The target is a sulfotransferase family protein from Oscillatoriales, and the chain shown may be one domain of it.

Target sequence: MKNNIVVLWSHPRSISTAFERMMMNRGDFKILHEPFAYVYYVLEKKGLPTGMIIDPEHPTQFEDIKNHILNCSPQQHVFLKDMAYHCYEYLVKDESFLQKLVNTFIIRDPAKSIPSYYFLDHNITKNEIGYQQQYYLFEKIIELSGEIPVVIDADDLQSDPEAIIASYCKKINIKFLRSALQWRSSYNQQWDVWKIWHADVASSSKIYSGSINQYEKNVTNNDIIRELYDYSLPFYKKMYQHRIVPDSTKILEKLAR
Starting binder, a 63-residue minibinder: LTEKEKAMAKFGFKYEDHMESVNVVLAKFLKSGNPDSSSQLKFLIKQFEELEKEYNEIEKKFS

Predicted structure:
């Protein structure tokens, strides 16, 4: 059996959805978007994010979601992106399931991800910024497999997508496909629609609130962001040292030491 | 990849990351009419303009 179930374990604001889109562009994987979010937000009622659209046909129990994933793989490769904090307690108790997965990770500097999250939602918690449970899952997978799973740094991915994605594909033994990196040319049409919508919203919107400059809040000027950063940084750093480093980058790093 | 393709791949990851934020804020606005969503949308539209400029510069450079 050669069909893989590949998981990208992420945290909020790590550009993981863009990576998922890239995997979708390949055309050879069935894509599942955060299926375990239903455990955390729907079954356990952990404060459904505003804007999450609930599919009433989607399973909410961990076992049902697991079985759905496993039932997809006889037909084709499966790729899913999810967050460890959605289902951590269930995952660590199901070692046989974890061992059936090609487990991979994406991380982002918390100095970048946490201000981005705070801009969207001021009510973030240490659990929901995701670094701790992501790191604990990473450690559990090393314990089970005896190998260090693939880790992508989001800034490296943005700086050199070709090199990072080629290395990712090599490490998980799938073919690198150039077509996955070819973005659609219809982008300008989406701008025109969005500009029209914005003009309509601005003319009908009654209030400019005190939310101005929230995206400009960062580690240096916001105590909440700094506290979450200090909490998250050790977990990020422990994973960062294991990140994919393309061969040309490894040469430059050795020379700099 | 060609140099244009590399530039577009970098742009694509930035664009998709931005669109994730847009979709969150748009969904909040549509569900609640939240006044804070208006200021968030204004900020995101400013960033759209910078992305549009970046896209046009890539197209111009490699045309």

Everything that follows is computed, not measured: the structures are modelled, and each effect on binding comes from a structure prediction model's own scoring of the interface.

The first step makes three swaps in the binder: Phe29Ile on helix 1, with Phe48Leu and Tyr55Glu on helix 2. Phe29 rests against the target's Trp197, Phe48 against its Trp191 and Trp194, and Tyr55 against its Tyr187. Predicted affinity is essentially unchanged, so the starting design stays the current lead. Ile29 has no steady contact, Leu48 keeps both tryptophans, and Glu55 only grazes Tyr187 and Asn188. Leucine is probably nonpolar enough for the tryptophans, though the three effects can't be separated.

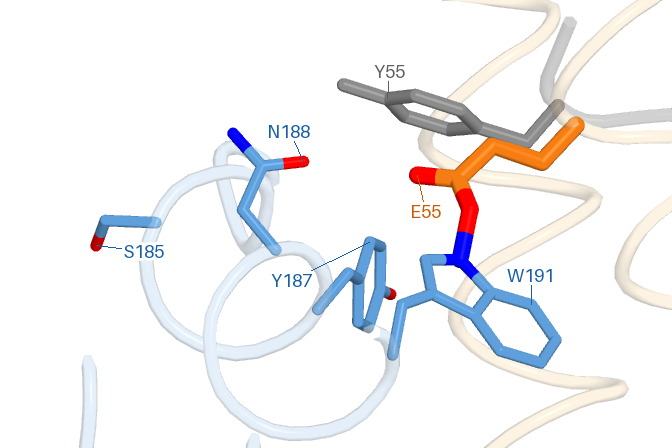
Close-up of Tyr55Glu, with the old side chain in gray, the new one in orange and target residues Ser185, Tyr187, Asn188 and Trp191 in blue. Only one of the repeated predictions is pictured each time, with dashes for its possible hydrogen bonds; only those that persist from model to model count as bonds in the text.

The next step is Lys28Glu, late in helix 1. Lys28 lies against the target's Thr50 and hydrogen-bonds to the backbone of Leu120. The calculation sees no real difference, and the lead stands. Glu28 still meets Thr50 and now hydrogen-bonds to the backbone of Gly51. One polar contact seems to stand in for another, even with the charge reversed.

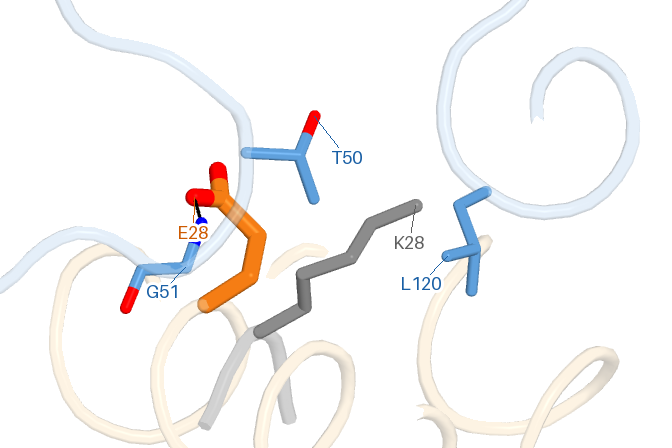
Close-up of Lys28Glu, with target residues Thr50, Gly51 and Leu120.

Now Asp36Leu, near the start of helix 2, where Asp36 has no steady contact with the target. Predicted binding holds level, and the swap is not kept. Leu36 finds no partner either. Nearby, the binder's Gln40 loses its hydrogen bond to the backbone of the target's Phe119. A side chain that meets nothing probably has little direct influence.

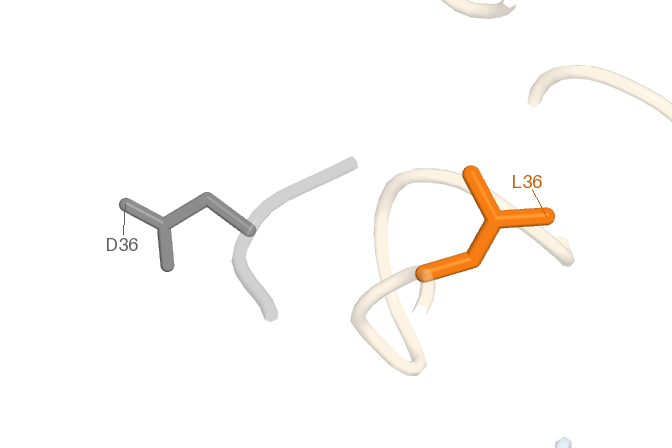
Close-up of Asp36Leu, the old binder laid onto the new pose, with no target residue near enough to be drawn.

The next step pairs Ala9Tyr with Phe13Met, both on helix 1. Ala9 touches the target's Pro161 and Leu181. Phe13 sits among Ala18, Met22, Leu157, Pro161, Ile165 and Trp183. The pair is neither favored nor disfavored by the calculation, so the lead is unchanged. Tyr9 adds Ile165 to its contacts. Met13 keeps Ala18, Leu157 and Pro161, picks up Gln158 and loses the rest. Both new side chains can still cover nonpolar surface, which may be why little changes.

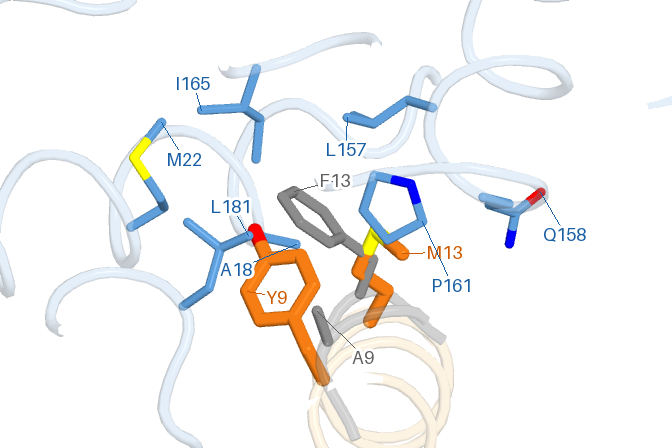
Close-up of Ala9Tyr and Phe13Met, with target residues including Leu157, Pro161, Ile165 and Leu181.

Position 13 returns in Phe13Leu, alongside Glu52Asp on helix 2. Phe13 has the same surroundings as before, while Glu52 lies against the target's Trp191 and forms a salt bridge with Lys195. Predicted affinity again stays about where it was, and neither swap is carried forward. Leu13 keeps Met22, Leu157 and Pro161 and gains Gln158. Asp52 loses the salt bridge and merely brushes Trp191, probably because its side chain is shorter.

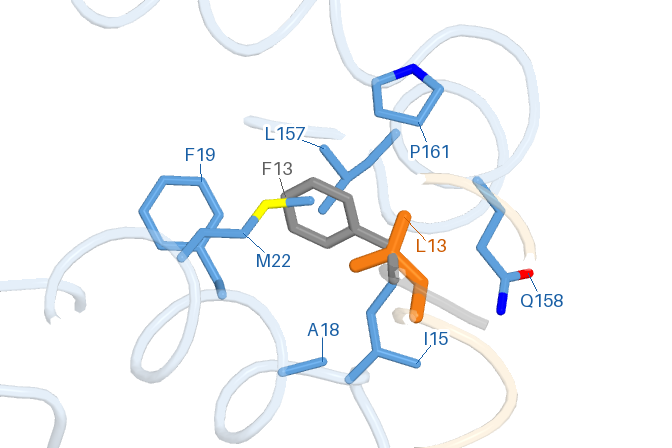
Close-up of Phe13Leu, with target residues including Met22, Leu157, Gln158 and Pro161.

Gly33Lys falls in the loop between the helices, where Gly33 has no steady target contact. The complex is predicted to be no more and no less stable, so the lead remains. Lys33 reaches nothing on the target either, and its added charge appears to have no partner there.

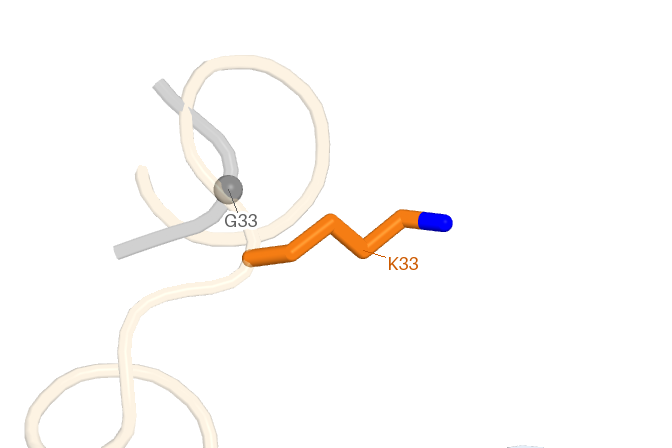
Close-up of Gly33Lys, with no target residue near enough to be drawn.

The next step is a single swap in the middle of helix 1, Ser21Met. Ser21 hydrogen-bonds to the target's Arg13. This swap is predicted to strengthen binding, and Met21 enters the current lead. It lies against Arg13, Phe119, Leu120 and Tyr215. A longer, nonpolar side chain likely suits this largely nonpolar patch better than a small polar one.

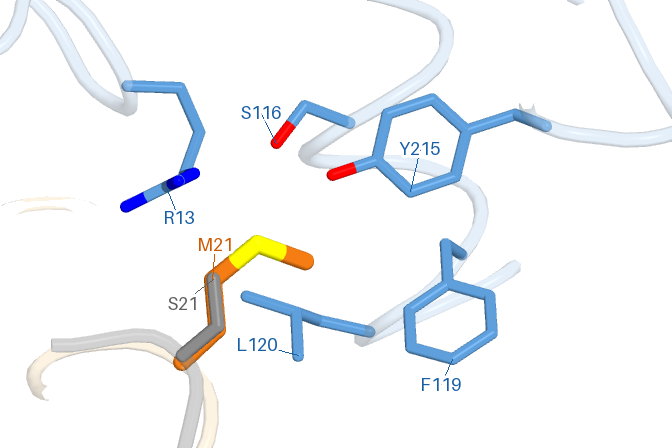
Close-up of Ser21Met, with target residues Arg13, Ser116, Phe119, Leu120 and Tyr215.

Leu26Val follows, further along helix 1, where Leu26 leans on the target's Trp197. Predicted affinity barely moves, and Leu26 stays. Val26 leans on the same tryptophan. Both are nonpolar, so the slightly smaller side chain seems to serve about as well.

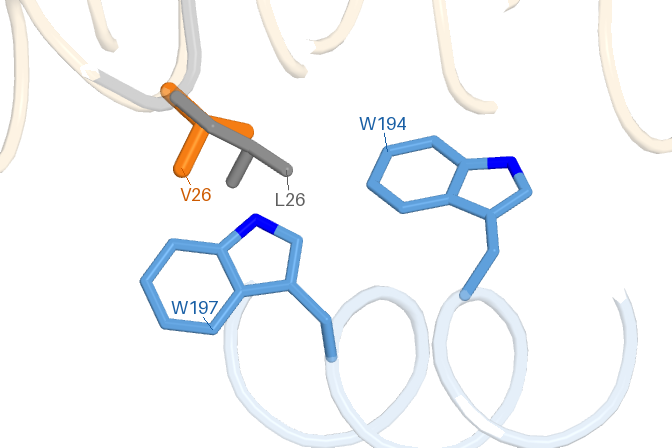
Close-up of Leu26Val, with target residues Trp194 and Trp197.

Two swaps on helix 2 come next, Asp36Glu and Phe48Leu. Asp36 still meets nothing, and Phe48 lies against the target's Trp191 and Trp194. The complex is predicted to be stabilized, and both swaps join the lead beside Met21. Glu36 gains no steady contact. Leu48 rests on Trp194, while the binder's Leu51 now meets Trp191, and its Lys14 and Gln47 reach Ile212. The smaller Leu48 may leave room for Leu51, but the pair was not split.

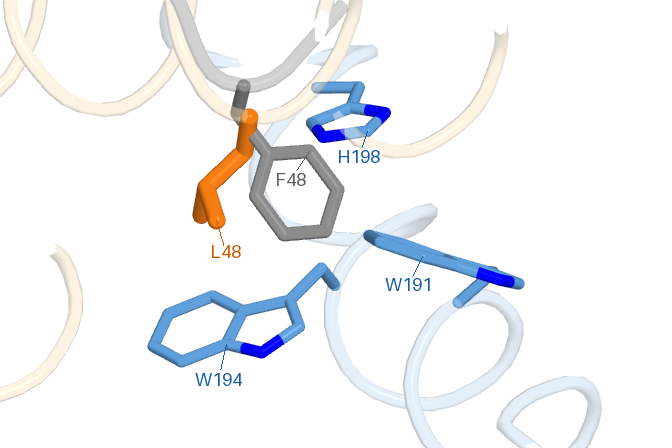
Close-up of Phe48Leu, with target residues Trp191, Trp194 and His198.

The following step combines Leu1Met, at the binder's N-terminal end, with Met21Asp. In the lead, Leu1 touches the target's Glu162, Phe176, Arg178 and Leu181, and its backbone hydrogen-bonds to Glu162. Met21 covers Arg13, Phe119, Leu120 and Tyr215. Predicted affinity is lower, so both swaps are dropped. Met1 loses only Phe176. Asp21 forms a salt bridge with Arg13 but gives up the other three contacts, and the binder's Asp17 loses its own bridge to that arginine. A charge is probably a poor match for the nonpolar patch, though the step does not isolate it.

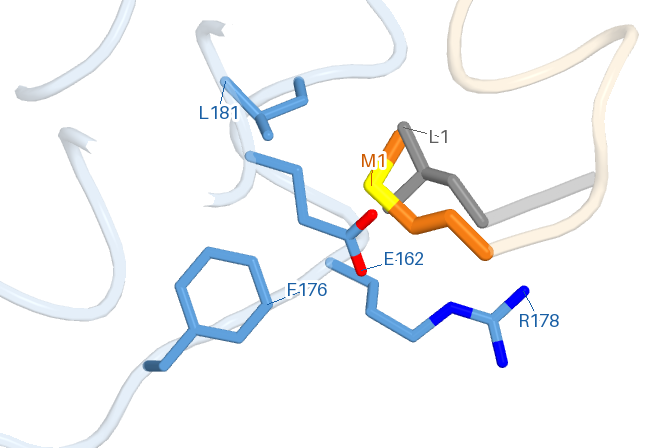
Close-up of Leu1Met, with target residues Glu162, Phe176, Arg178 and Leu181.

Now Lys14Thr on helix 1 comes with Leu48Phe on helix 2. Lys14 touches the target's Ile212, and Leu48 touches Trp194. Together they are predicted to weaken binding, and the lead keeps Lys14 and Leu48. Thr14 hydrogen-bonds to Gln158 instead. Phe48 meets Trp191, where Leu51 loses its place. The larger ring may crowd Leu51, but either swap could carry the loss.

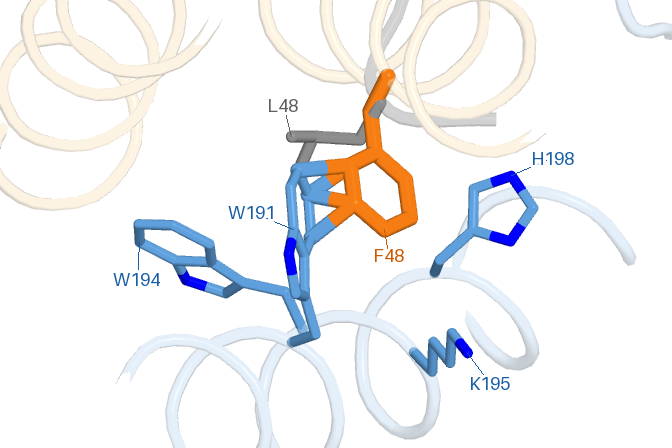
Close-up of Leu48Phe, with target residues Trp191, Trp194, Lys195 and His198.

Gly12Ala is a small change on helix 1, where Gly12 just grazes the target's Trp183 and Tyr187. The calculation calls it even, and Gly12 stays. Ala12 settles against Trp183, while Lys14 loses Ile212. One extra methyl group adds little nonpolar surface, which fits a flat result.

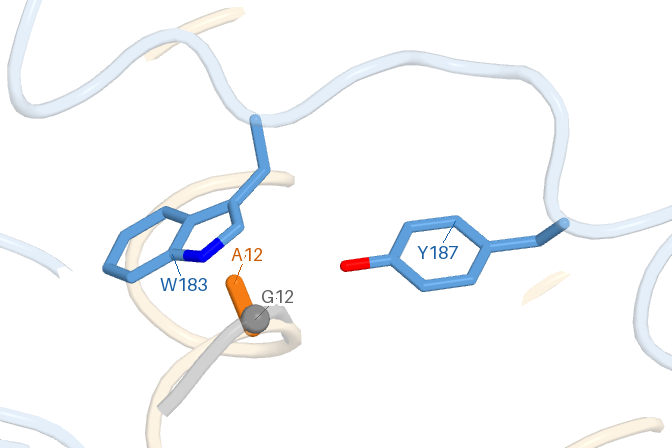
Close-up of Gly12Ala, with target residues Trp183 and Tyr187.

Glu5Trp, near the start of helix 1, is paired with Lys14Asn. Glu5 forms a salt bridge with the target's Arg178 and a hydrogen bond to Gln182, and Lys14 touches Ile212. The pair is disfavored by the calculation, and the lead is unchanged. Trp5 lies against Arg178 and Gln182 without either polar bond, Asn14 hydrogen-bonds to Gln158, and Leu1 loses its hold on Glu162. Losing the negative charge opposite Arg178 may contribute, but Lys14Asn came along too.

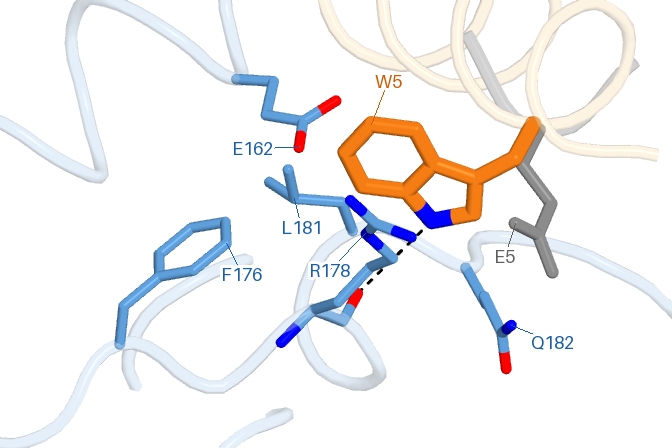
Close-up of Glu5Trp, with target residues Glu162, Phe176, Arg178, Leu181 and Gln182.

Three swaps share the next step: Glu20Asp on helix 1, and Lys42Pro and Glu50Asn on helix 2. Glu20 forms a salt bridge with the target's Arg13 and both touches and hydrogen-bonds to Thr17. Lys42 lies against Val201, and Glu50 grazes Gly210. Predicted binding is much the same, and none is adopted. Asp20 keeps the salt bridge but not the hydrogen bond, Pro42 shifts to Tyr208, and Asn50 touches nothing steadily. The retained negative charge probably helps hold things level.

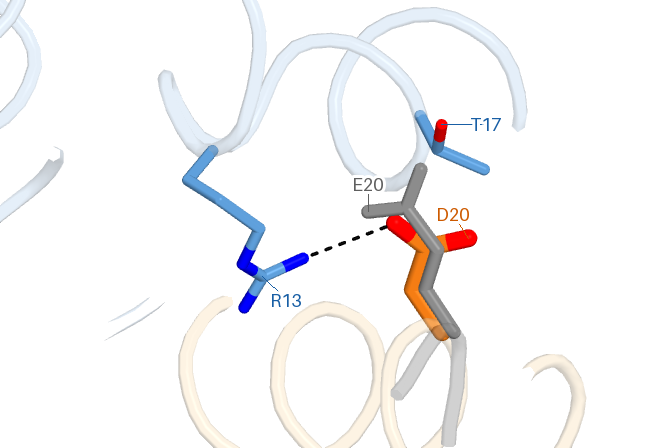
Close-up of Glu20Asp, with target residues Arg13 and Thr17.

Leu1Ile revisits the N-terminal end, where Leu1 has the contacts described earlier. Predicted affinity shows no clear shift, so Leu1 stays. Yet Ile1 has no steady target contact at all, and Glu5 loses its salt bridge with Arg178. The contacts don't explain why so much can go at so little predicted cost.

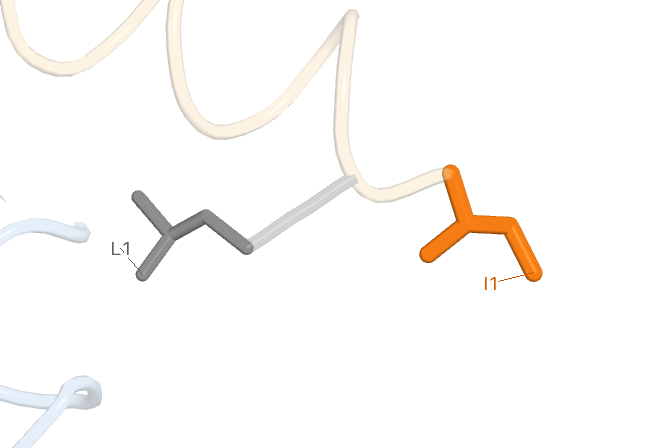
Close-up of Leu1Ile, the old binder laid onto the new pose, with no target residue near enough to be drawn.

Another triple follows: Leu1Val, with Ser38Tyr and Ser39Glu near the start of helix 2. Leu1 is placed as before, and neither serine has a steady target contact. Predicted affinity is higher, and all three swaps enter the lead. Val1 keeps only Glu162 and Arg178. Tyr38 lies against Trp197 and Asp200 and hydrogen-bonds to Asp200, while Glu39 grazes Ser204 and Tyr208. An aromatic side chain with a polar hydroxyl suits that mixed spot, so Tyr38 is a likely contributor, but the step cannot prove it.

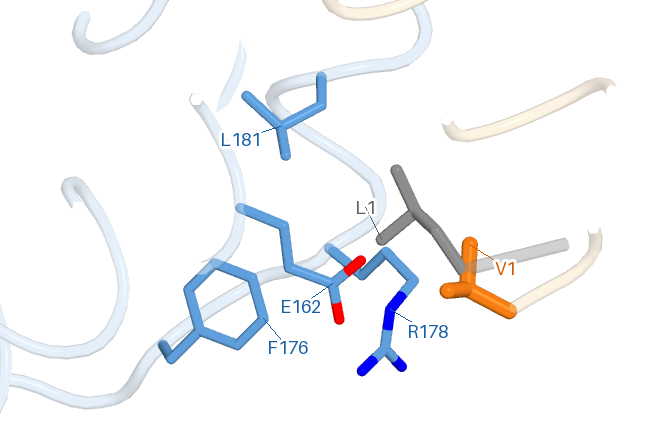
Close-up of Leu1Val, with target residues Glu162, Phe176, Arg178 and Leu181.

That was the last step, so this lead is the overall best. It carries Val1, Met21, Glu36, Tyr38, Glu39 and Leu48, and its predicted affinity is far higher than the starting design's.

Final binder: VTEKEKAMAKFGFKYEDHMEMVNVVLAKFLKSGNPESYEQLKFLIKQLEELEKEYNEIEKKFS

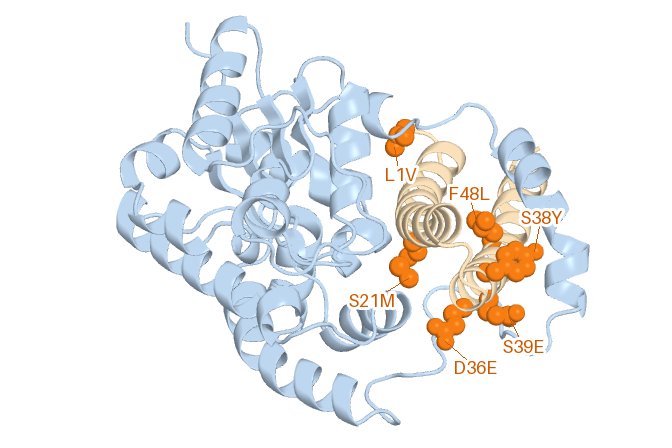
The whole final complex, target in pale blue and binder in pale orange, with the side chains that differ from the start as orange spheres.

So what does this target want, as far as the predictions go? They favor a long nonpolar side chain at position 21, against Phe119, Leu120 and Tyr215. Met21 has the clearest support, because it was tested alone; the case against a charge there comes from a paired step. Position 13 needs to be nonpolar, but Phe, Met and Leu all seem to serve. Along helix 2, the target's tryptophans call for nonpolar partners. Leu48 looks preferable to phenylalanine, and Tyr38 looks useful beside Trp197 and Asp200, although both came with other swaps.

The target's Arg13 and Arg21 sit opposite the binder's acidic Asp17, Glu20 and Glu16, a sensible match of charge, and position 20 tolerates the shorter aspartate. Keeping Lys14 and Glu5 is the cautious choice, since replacing them appears only in weakened combinations. Still, the salt bridge from Glu5 to Arg178 is absent from the best design, so it is not essential. Positions 1, 28 and 33 look forgiving. The main things to avoid are a charge buried in the patch around position 21 and, more tentatively, extra bulk at position 48.